Q: The target is an SRPBCC family protein from Pseudomonadota: MAKVKMSTPLPVPADQVWKLIGGFNALPDWHPAVQKSELADGGRVRRLQLLGGASLVERMESFDDNDHVYTYSIEKGALPVANYKSTVRVRQDEGKEGCVVEWSGDFVPAGVPENDAVATMQGIYQAGLDNLRKLFNV

The starting nanobody, numbered sequentially, is: QVQLQESGGGLVQPGGSLRLSCAASGSSFSALVLGWYRQAPGKQRELVAAIDTNGDTNYADSVKGRFTISRDNAKNTVYLQMNSLKPEDTAVYYCTAFDFAPFRQYWGQGTQVTVSS

In silico complex, binder last:
């Protein structure tokens, strides 16, 4: 079981960041790899169109709007991983104006060596976190 | 770095077939998403087909049932079998590879496909 956990601080309140990233259908608004997202199954599934032409289908496993966190899994994937479970969270820095966005995943490599699967997930998480810093002028 | 080289384009009559090949050089071929895009004169480049790291495919509606993408990881090669060709399939076809680490899309030089009686 491989694990990737990445984070970035942002100099804005957690609520402000959550407005952008907390919707399960919001990936095209902030992640550069995602061209389109459509909800299915009552909003519990997102069907994604990725750069390069691949499709990815993900299922929400838990959602907490007050704590700014959701978890999800891959139902049908473009990615070289299996048993994938991921968490997106925005944590308010206590007593401060800023927050920390955290993105983590647990998975088994599929069809590739472990270091390639880890590098793939690191690249995806890094691209999203870098773009968030850009969108919030960091 | 990934370098891509297409082959197999040419002139074909309507209803005919062609098979495009794209040889990739560089490391980590099996971790790439591979695809074919096309661009007709005066039009925007459009996705034709993609095949992911798991072998799952995605096709433009205009080519479903007629075109088949496949990959051979042992030969670092992606293919596009194009059957039942129509004049509207005339375009330059580009092989692509998308890598998540580094986050980058690579393009071949293109190969011309012309469908004309």
């Amino acid at each position: 079981m491989a694990k990737v956990k990445m984070s970035t601080p942002l100099p804005v309140p957690a609520d402000q960041v959550w407005k952008l990233i907390g919707g399960f259908n919001a990936l095209p608004d902030w992640h550069p790899a995602v061209q389109k997202s459509e909800l299915a199954d009552g909003g519990r599934v997102r069907r994604l169109q990725l750069l390069g032409g691949a499709s990815l289908v993900e299922r929400m496993e838990s959602f907490d709007d007050n704590d700014h966190v959701y978890t999800y899994s891959i139902e049908k994937g473009a990615l070289p991983v299996a048993n994938y479970k991921s968490t997106v969270r925005v944590r308010q820095d206590e007593g401060k104006e800023g927050c920390v966005v955290e993105w983590s995943g647990d998975f088994v490599p599929a069809g590739v060596p472990e270091n390639d699967a880890v590098a793939t997930m690191q690249g995806i998480y890094q691209a999203g976190l870098d773009n968030l810093r850009k969108l919030f002028n960091v | 770095q990934v370098q891509l080289q297409e082959s197999g384009g040419g002139l074909v009559q309507p209803g005919g077939s062609l098979r495009l090949s794209c040889a990739a050089s560089g490391s980590s071929f099996s971790a790439l998403v591979l695809g074919w895009y096309r661009q007709a004169p005066g039009k925007q480049r459009e996705l034709v087909a993609a095949i992911d790291t798991n072998g799952d495919t995605n096709y433009a509606d205009s080519v479903k049932g007629r075109f088949t993408i496949s990959r051979d990881n042992a030969k670092n090669t992606v293919y596009l079998q194009m059957n039942s060709l129509k004049p509207e399939d005339t375009a330059v076809y580009y092989c692509t590879a998308f890598d998540f680490a580094p986050f980058r899309q690579y393009w071949g030089q293109g190969t011309q496909v012309t469908v004309s009686s």

A: All structures and binding effects here are computed, not measured.

Q: Binder Ser30 grazes target Gly111 and Val112, and binder Ala101 rests on target Ala119. Is binding better after S30Y+A101E, or not?

A: It's predicted to be far worse. Tyr30 meets Val112 and hydrogen-bonds to target Asp116. Glu101 stays against Ala119, where its charge may be poorly accommodated.

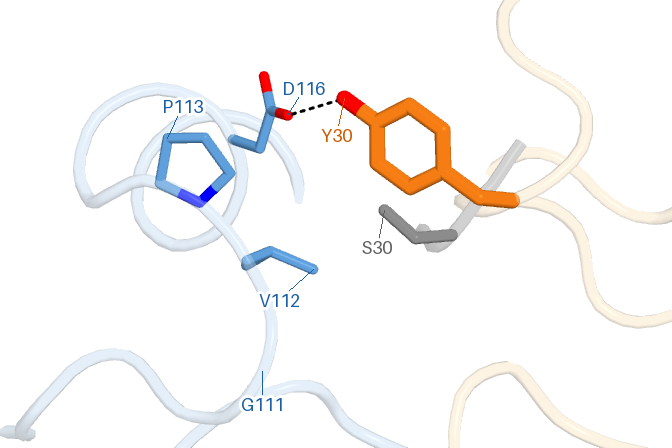
S30Y near target Val112 and Asp116, with the old side chain gray, the new orange and target residues blue. Throughout, dashed lines are the polar contacts of just the one model drawn; the description keeps to bonds found in a majority of the models.

Q: In CDR2, Ala50 touches target Gly53, and Asn54 hydrogen-bonds to the target backbone at Gly77 and Leu79. What does A50G+N54R do to binding?

A: Predicted binding weakens. Both new residues only skim the target, and binder Asn58 loses its hydrogen bond to target Ser55, suggesting a loosened loop.

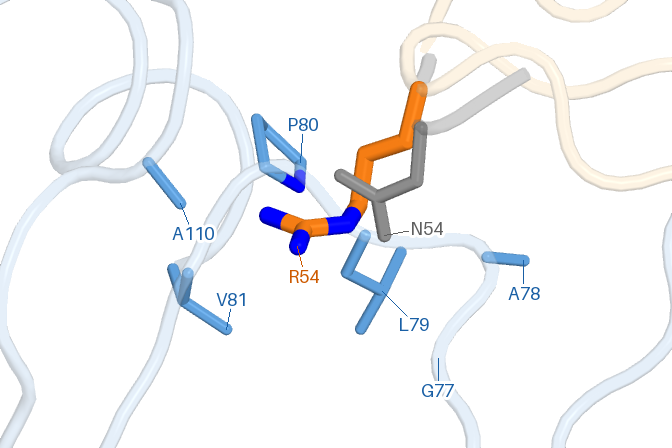
N54R near target Gly77, Leu79 and Val81.

Q: S30N+V33P changes CDR1's lightly engaged Ser30, plus Val33, which touches target Ala54. Is it affinity-enhancing, affinity-reducing or neutral?

A: Strongly affinity-reducing, as modelled. Asn30 has no stable partner and Pro33 keeps Ala54, but three CDR2 hydrogen bonds to the target vanish. Proline may distort the neighboring backbone.

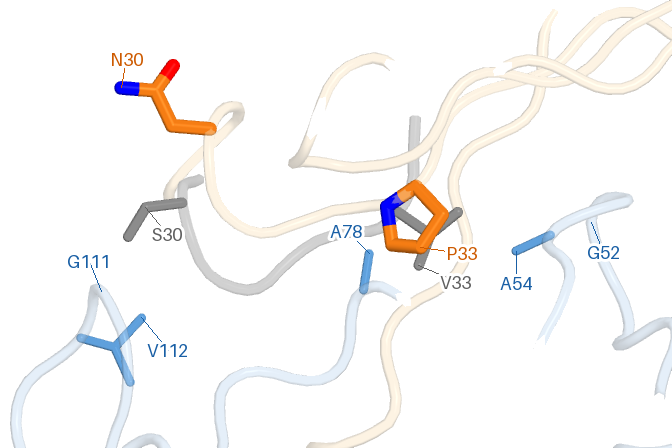
S30N+V33P with target Ala54, Gly111 and Val112.

Q: S30G+F100H changes Ser30 again, plus CDR3's Phe100, which lies against target Leu79, Thr120 and Ile124. Keep it or drop it?

A: Drop it; predicted binding suffers. Gly30 brushes target Val112, and His100 loses Leu79. Polar histidine probably suits this greasy patch less well.

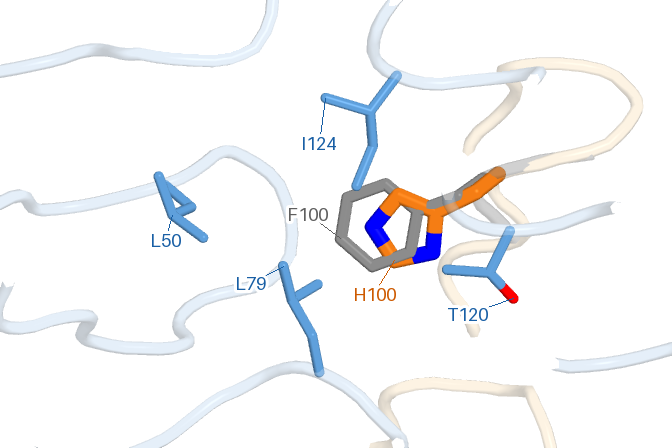
F100H with target Leu79, Thr120 and Ile124.

Q: Binder Thr53 touches target Pro80 and hydrogen-bonds to target Ala78's backbone, while binder Gln105 grazes target Gly52. Does T53P+Q105F improve the binder?

A: The predictions suggest so, and this variant becomes the reference for further mutations. Pro53 keeps Pro80 without the hydrogen bond, and Phe105 settles on Gly52. A stiffer loop or a ring covering the glycine could help.

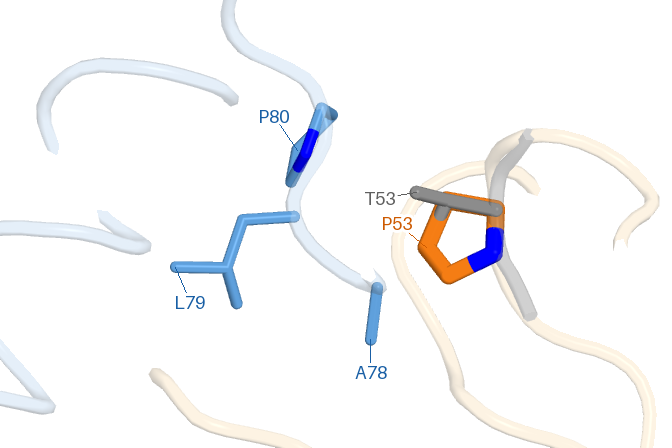
T53P beside target Ala78 and Pro80.

Q: In CDR3, Phe98 contacts target Ala33 and Leu51, and Phe103 contacts target Pro32, Ala33 and Ala127. Is binding better after F98Y+F103W?

A: No, it's predicted to be much worse. Tyr98 loses Ala33 and Trp103 loses Pro32, so the larger rings may fit poorly.

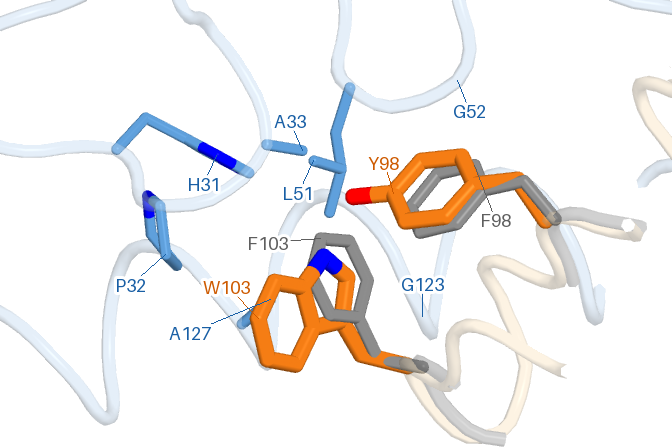
F98Y+F103W with target Pro32, Ala33, Leu51 and Ala127.

Q: A31V+N54Q replaces binder Ala31, which barely reaches target Val112 and Thr120, and the backbone-binding Asn54. What happens to binding?

A: Computed binding strengthens, making this the reference. Val31 nestles against target Pro80, Val112 and Asp116, while Gln54 hydrogen-bonds to the target backbone at Leu79 and Val81. Extra reach at either position may explain the gain.

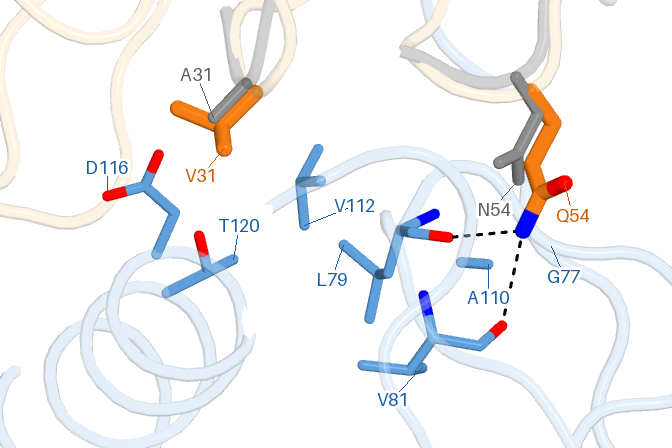
A31V+N54Q with target Leu79, Val81, Val112 and Asp116.

Q: Binder Asn58 hydrogen-bonds to target Ser55 and the Gly53 backbone, and binder Phe98 touches target Leu51. How would you classify N58L+F98I?

A: As sharply reducing predicted affinity. Ile98 contacts target Leu51 and Gly52, but Leu58's side chain cannot form either hydrogen bond, a likely cost.

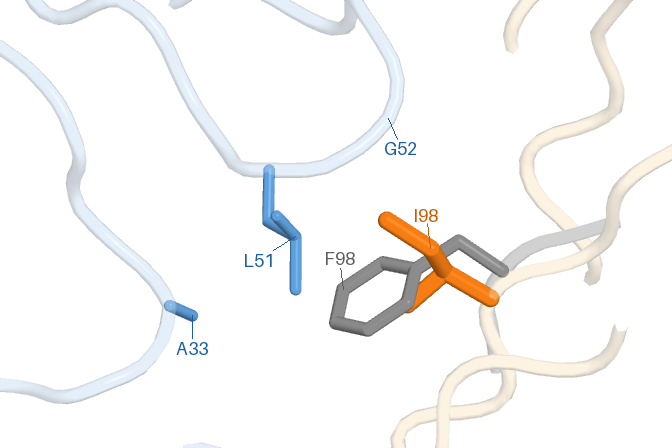
F98I near target Leu51 and Gly52.

Q: Binder Val31 and Pro53 both touch target Pro80. Would you keep V31L+P53R?

A: No; modelled binding declines. Leu31 loses Pro80, while Arg53 lies against it and target Ala78. Binder Gln54 loses both hydrogen bonds, perhaps displaced by the added bulk.

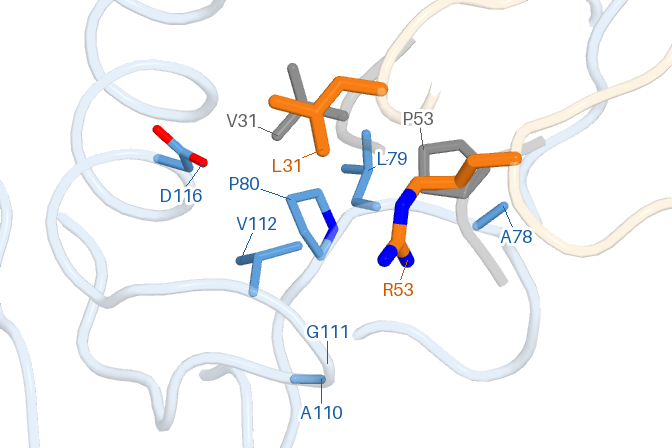
V31L+P53R with target Ala78, Pro80 and Val112.

Q: Binder Asp56 skims target Lys76 and Gly77, and binder Ala101 sits on target Ala119. Is D56Q+A101V an improvement?

A: Apparently not; predicted binding worsens greatly. Gln56 engages Lys76 and Val101 keeps Ala119, so the contacts don't explain the loss.

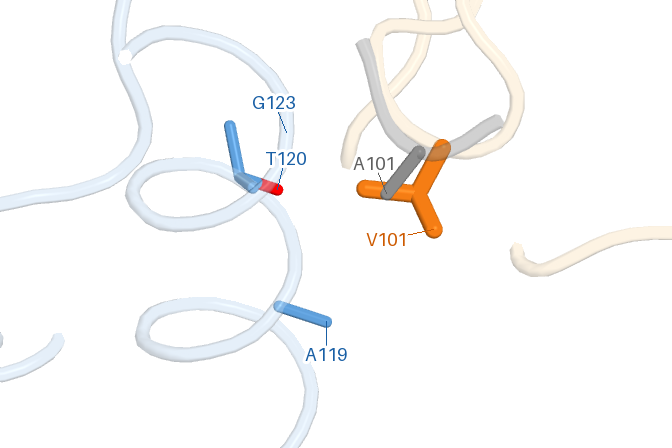
A101V near target Ala119, Thr120 and Gly123.

Q: Q54I+D56W replaces the binder's hydrogen-bonding Gln54 and loosely engaged Asp56. Is binding better, or not?

A: Not better; it's predicted to be about the same. Both new residues touch target Gly77, and Trp56 also meets target Lys76. This packing may offset the lost hydrogen bonds.

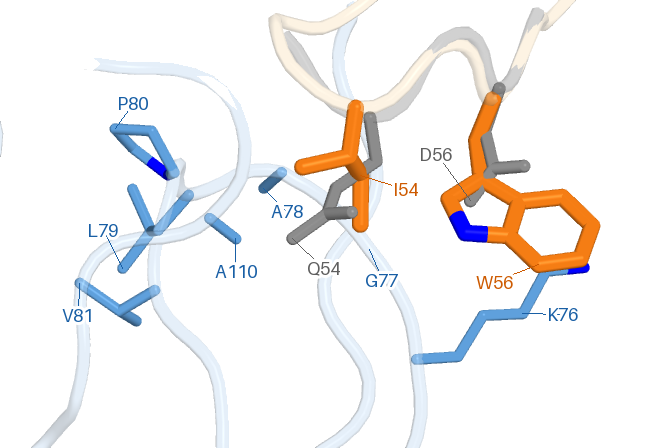
Q54I+D56W beside target Lys76 and Gly77.

Q: V31T+Q54R changes Gln54 again, plus Val31, which contacts target Pro80, Val112 and Asp116. What is the consequence for binding?

A: Essentially none is predicted. Thr31 loses only Pro80. Arg54 keeps the bond to target Val81 and leans on target Leu79 and Ala110, possibly compensating.

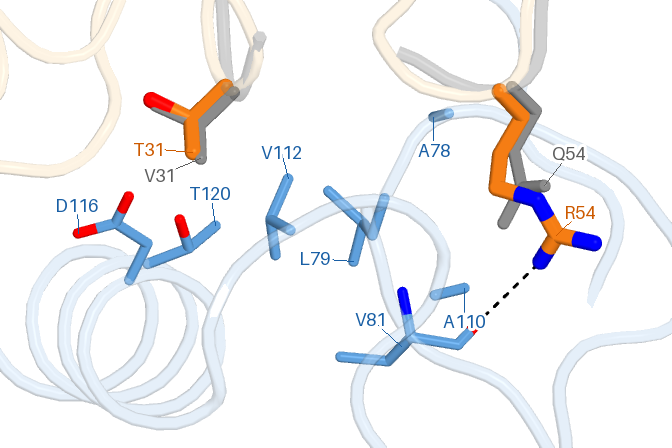
V31T+Q54R with target Val81, Ala110 and Val112.

Q: Binder Val33 touches target Ala54, and binder Phe100 covers the patch around target Ile124. How does V33I+F100R classify?

A: Heavily affinity-reducing, by prediction. The nanobody docks differently, with Ile33 on target Leu51 and Arg100 just reaching target Gly52. The hydrophobic patch probably disfavors a charge.

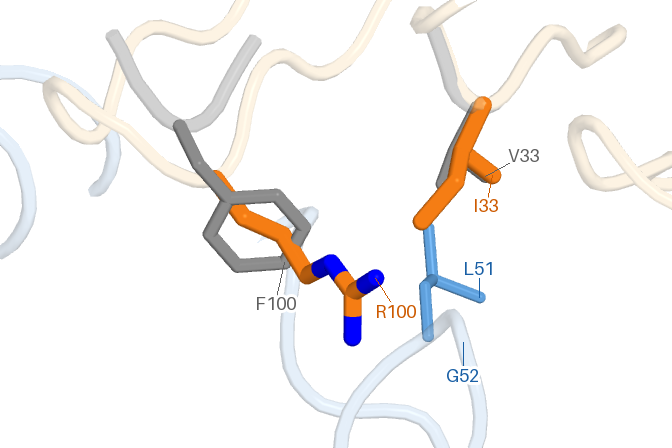
V33I+F100R near target Leu51 and Gly52, with the old binder overlaid on the new pose.

Q: P53L+F100M replaces binder Pro53, on target Pro80, and that same Phe100. Keep or drop?

A: Drop it; expected binding suffers badly. Leu53 finds no lasting contact, Met100 misses target Leu79, and binder Val31 loses its packing. A flexible chain may substitute poorly for the broad ring.

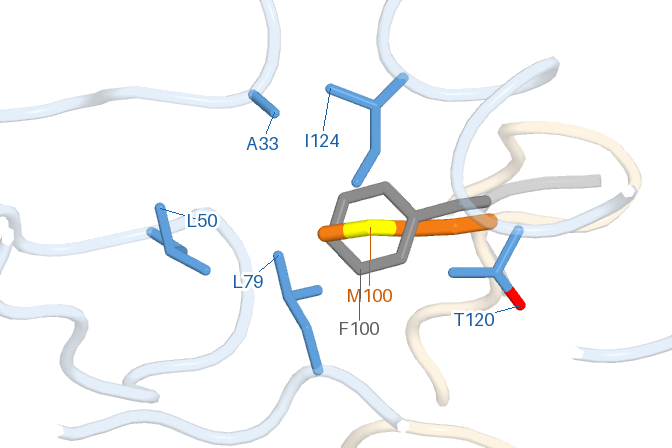
F100M with target Leu79, Thr120 and Ile124.

Q: Binder Gln54 bonds to target Leu79 and Val81, while binder Asp56 hardly engages. Does Q54H+D56N improve things?

A: It appears not; predicted binding holds level. His54 preserves both bonds, and Asn56 adds one to target Gly77's backbone, perhaps merely replacing a bond to water.

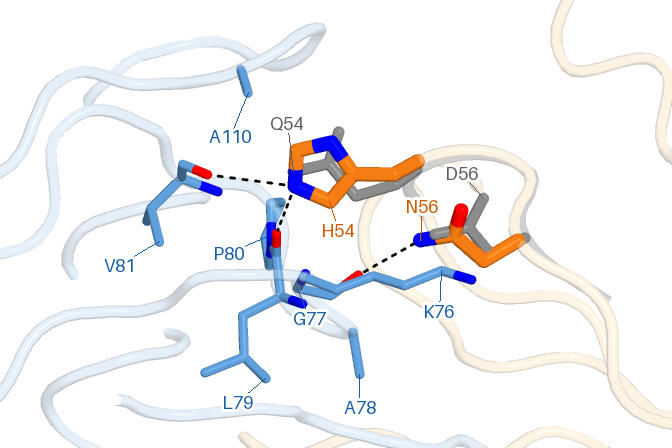
Q54H+D56N with target Gly77, Leu79 and Val81.

Q: V31L+F100T alters the binder residues on target Pro80 and Leu79, respectively. Is binding better?

A: No, far worse in the predictions. Leu31 loses Pro80. Thr100 hydrogen-bonds to target Thr120 but gives up target Leu79 and Ile124, probably being too small to span the patch.

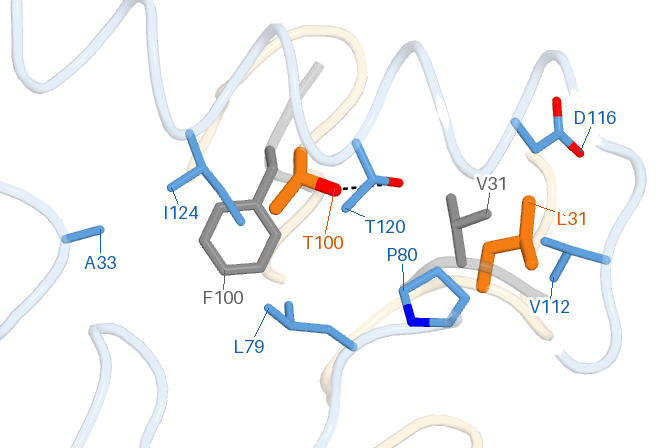
V31L+F100T with target Leu79, Pro80, Thr120 and Ile124.

Q: Binder Ser30 brushes target Gly111 and Val112, and binder Phe103 contacts target Pro32, Ala33 and Ala127. What effect does S30R+F103M have?

A: Predicted binding becomes stronger, and this is the new reference. Both positions keep their partners, while binder Phe98 gains target Gly52 and binder Phe105 gains target Leu51. Pliable methionine may let CDR3 settle, though Arg30 could also contribute.

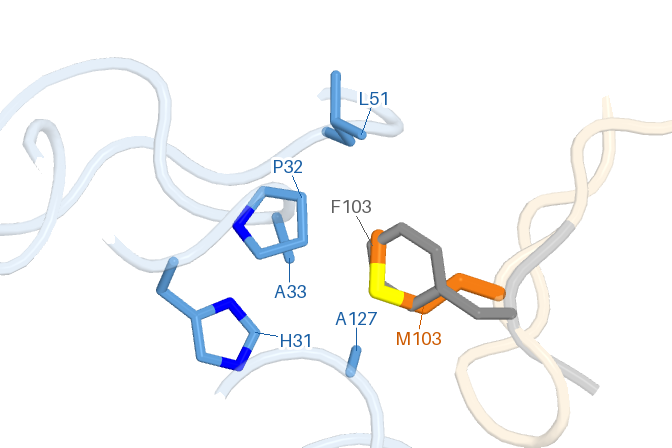
F103M with target Pro32, Ala33 and Ala127.

Q: Binder Pro53 rests on target Pro80, and binder Phe105 on target Leu51 and Gly52. Is P53A+F105L enhancing, reducing or neutral?

A: Neutral, as computed, so the reference stands. Ala53 keeps Pro80 and Leu105 keeps Leu51, which seems to be enough.

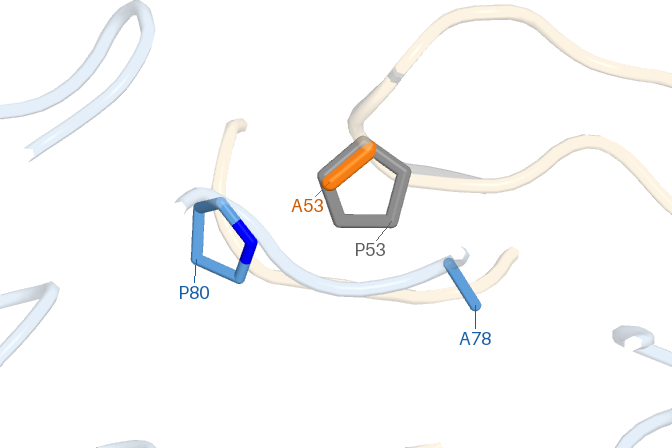
P53A beside target Ala78 and Pro80.

Q: Which design is best overall?

A: The one carrying S30R+A31V+T53P+N54Q+F103M+Q105F, predicted to bind far better than the start: QVQLQESGGGLVQPGGSLRLSCAASGSSFRVLVLGWYRQAPGKQRELVAAIDPQGDTNYADSVKGRFTISRDNAKNTVYLQMNSLKPEDTAVYYCTAFDFAPMRFYWGQGTQVTVSS

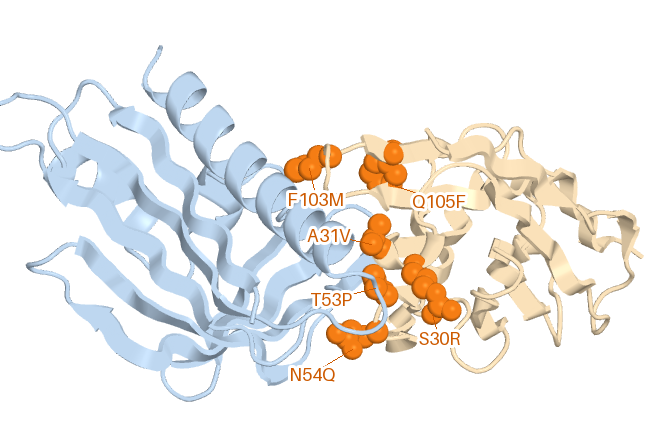
The final complex, with the target pale blue, the binder pale orange and mutated side chains as orange spheres.

Q: What does this target want from a binder?

A: The mutations come in pairs, so individual roles are inferred. The predictions favor aromatic Phe100 on target Leu50, Leu79, Thr120 and Ile124, and polar Asn58 hydrogen-bonding to target Gly53 and Ser55. Every variant replacing either fares worse.

Around these, they favor well-fitted nonpolar binder residues: valines at 31 and 33, proline or alanine at 53, Phe98, small Ala101, Met103, and phenylalanine or leucine at 105. Gln54 reaches the target backbone, though binder positions 54 and 56 tolerate varied chemistry.

They argue against extra bulk at binder positions 31, 53 and 101, larger rings at 98 and 103, proline at 33, and polar or charged residues at 100.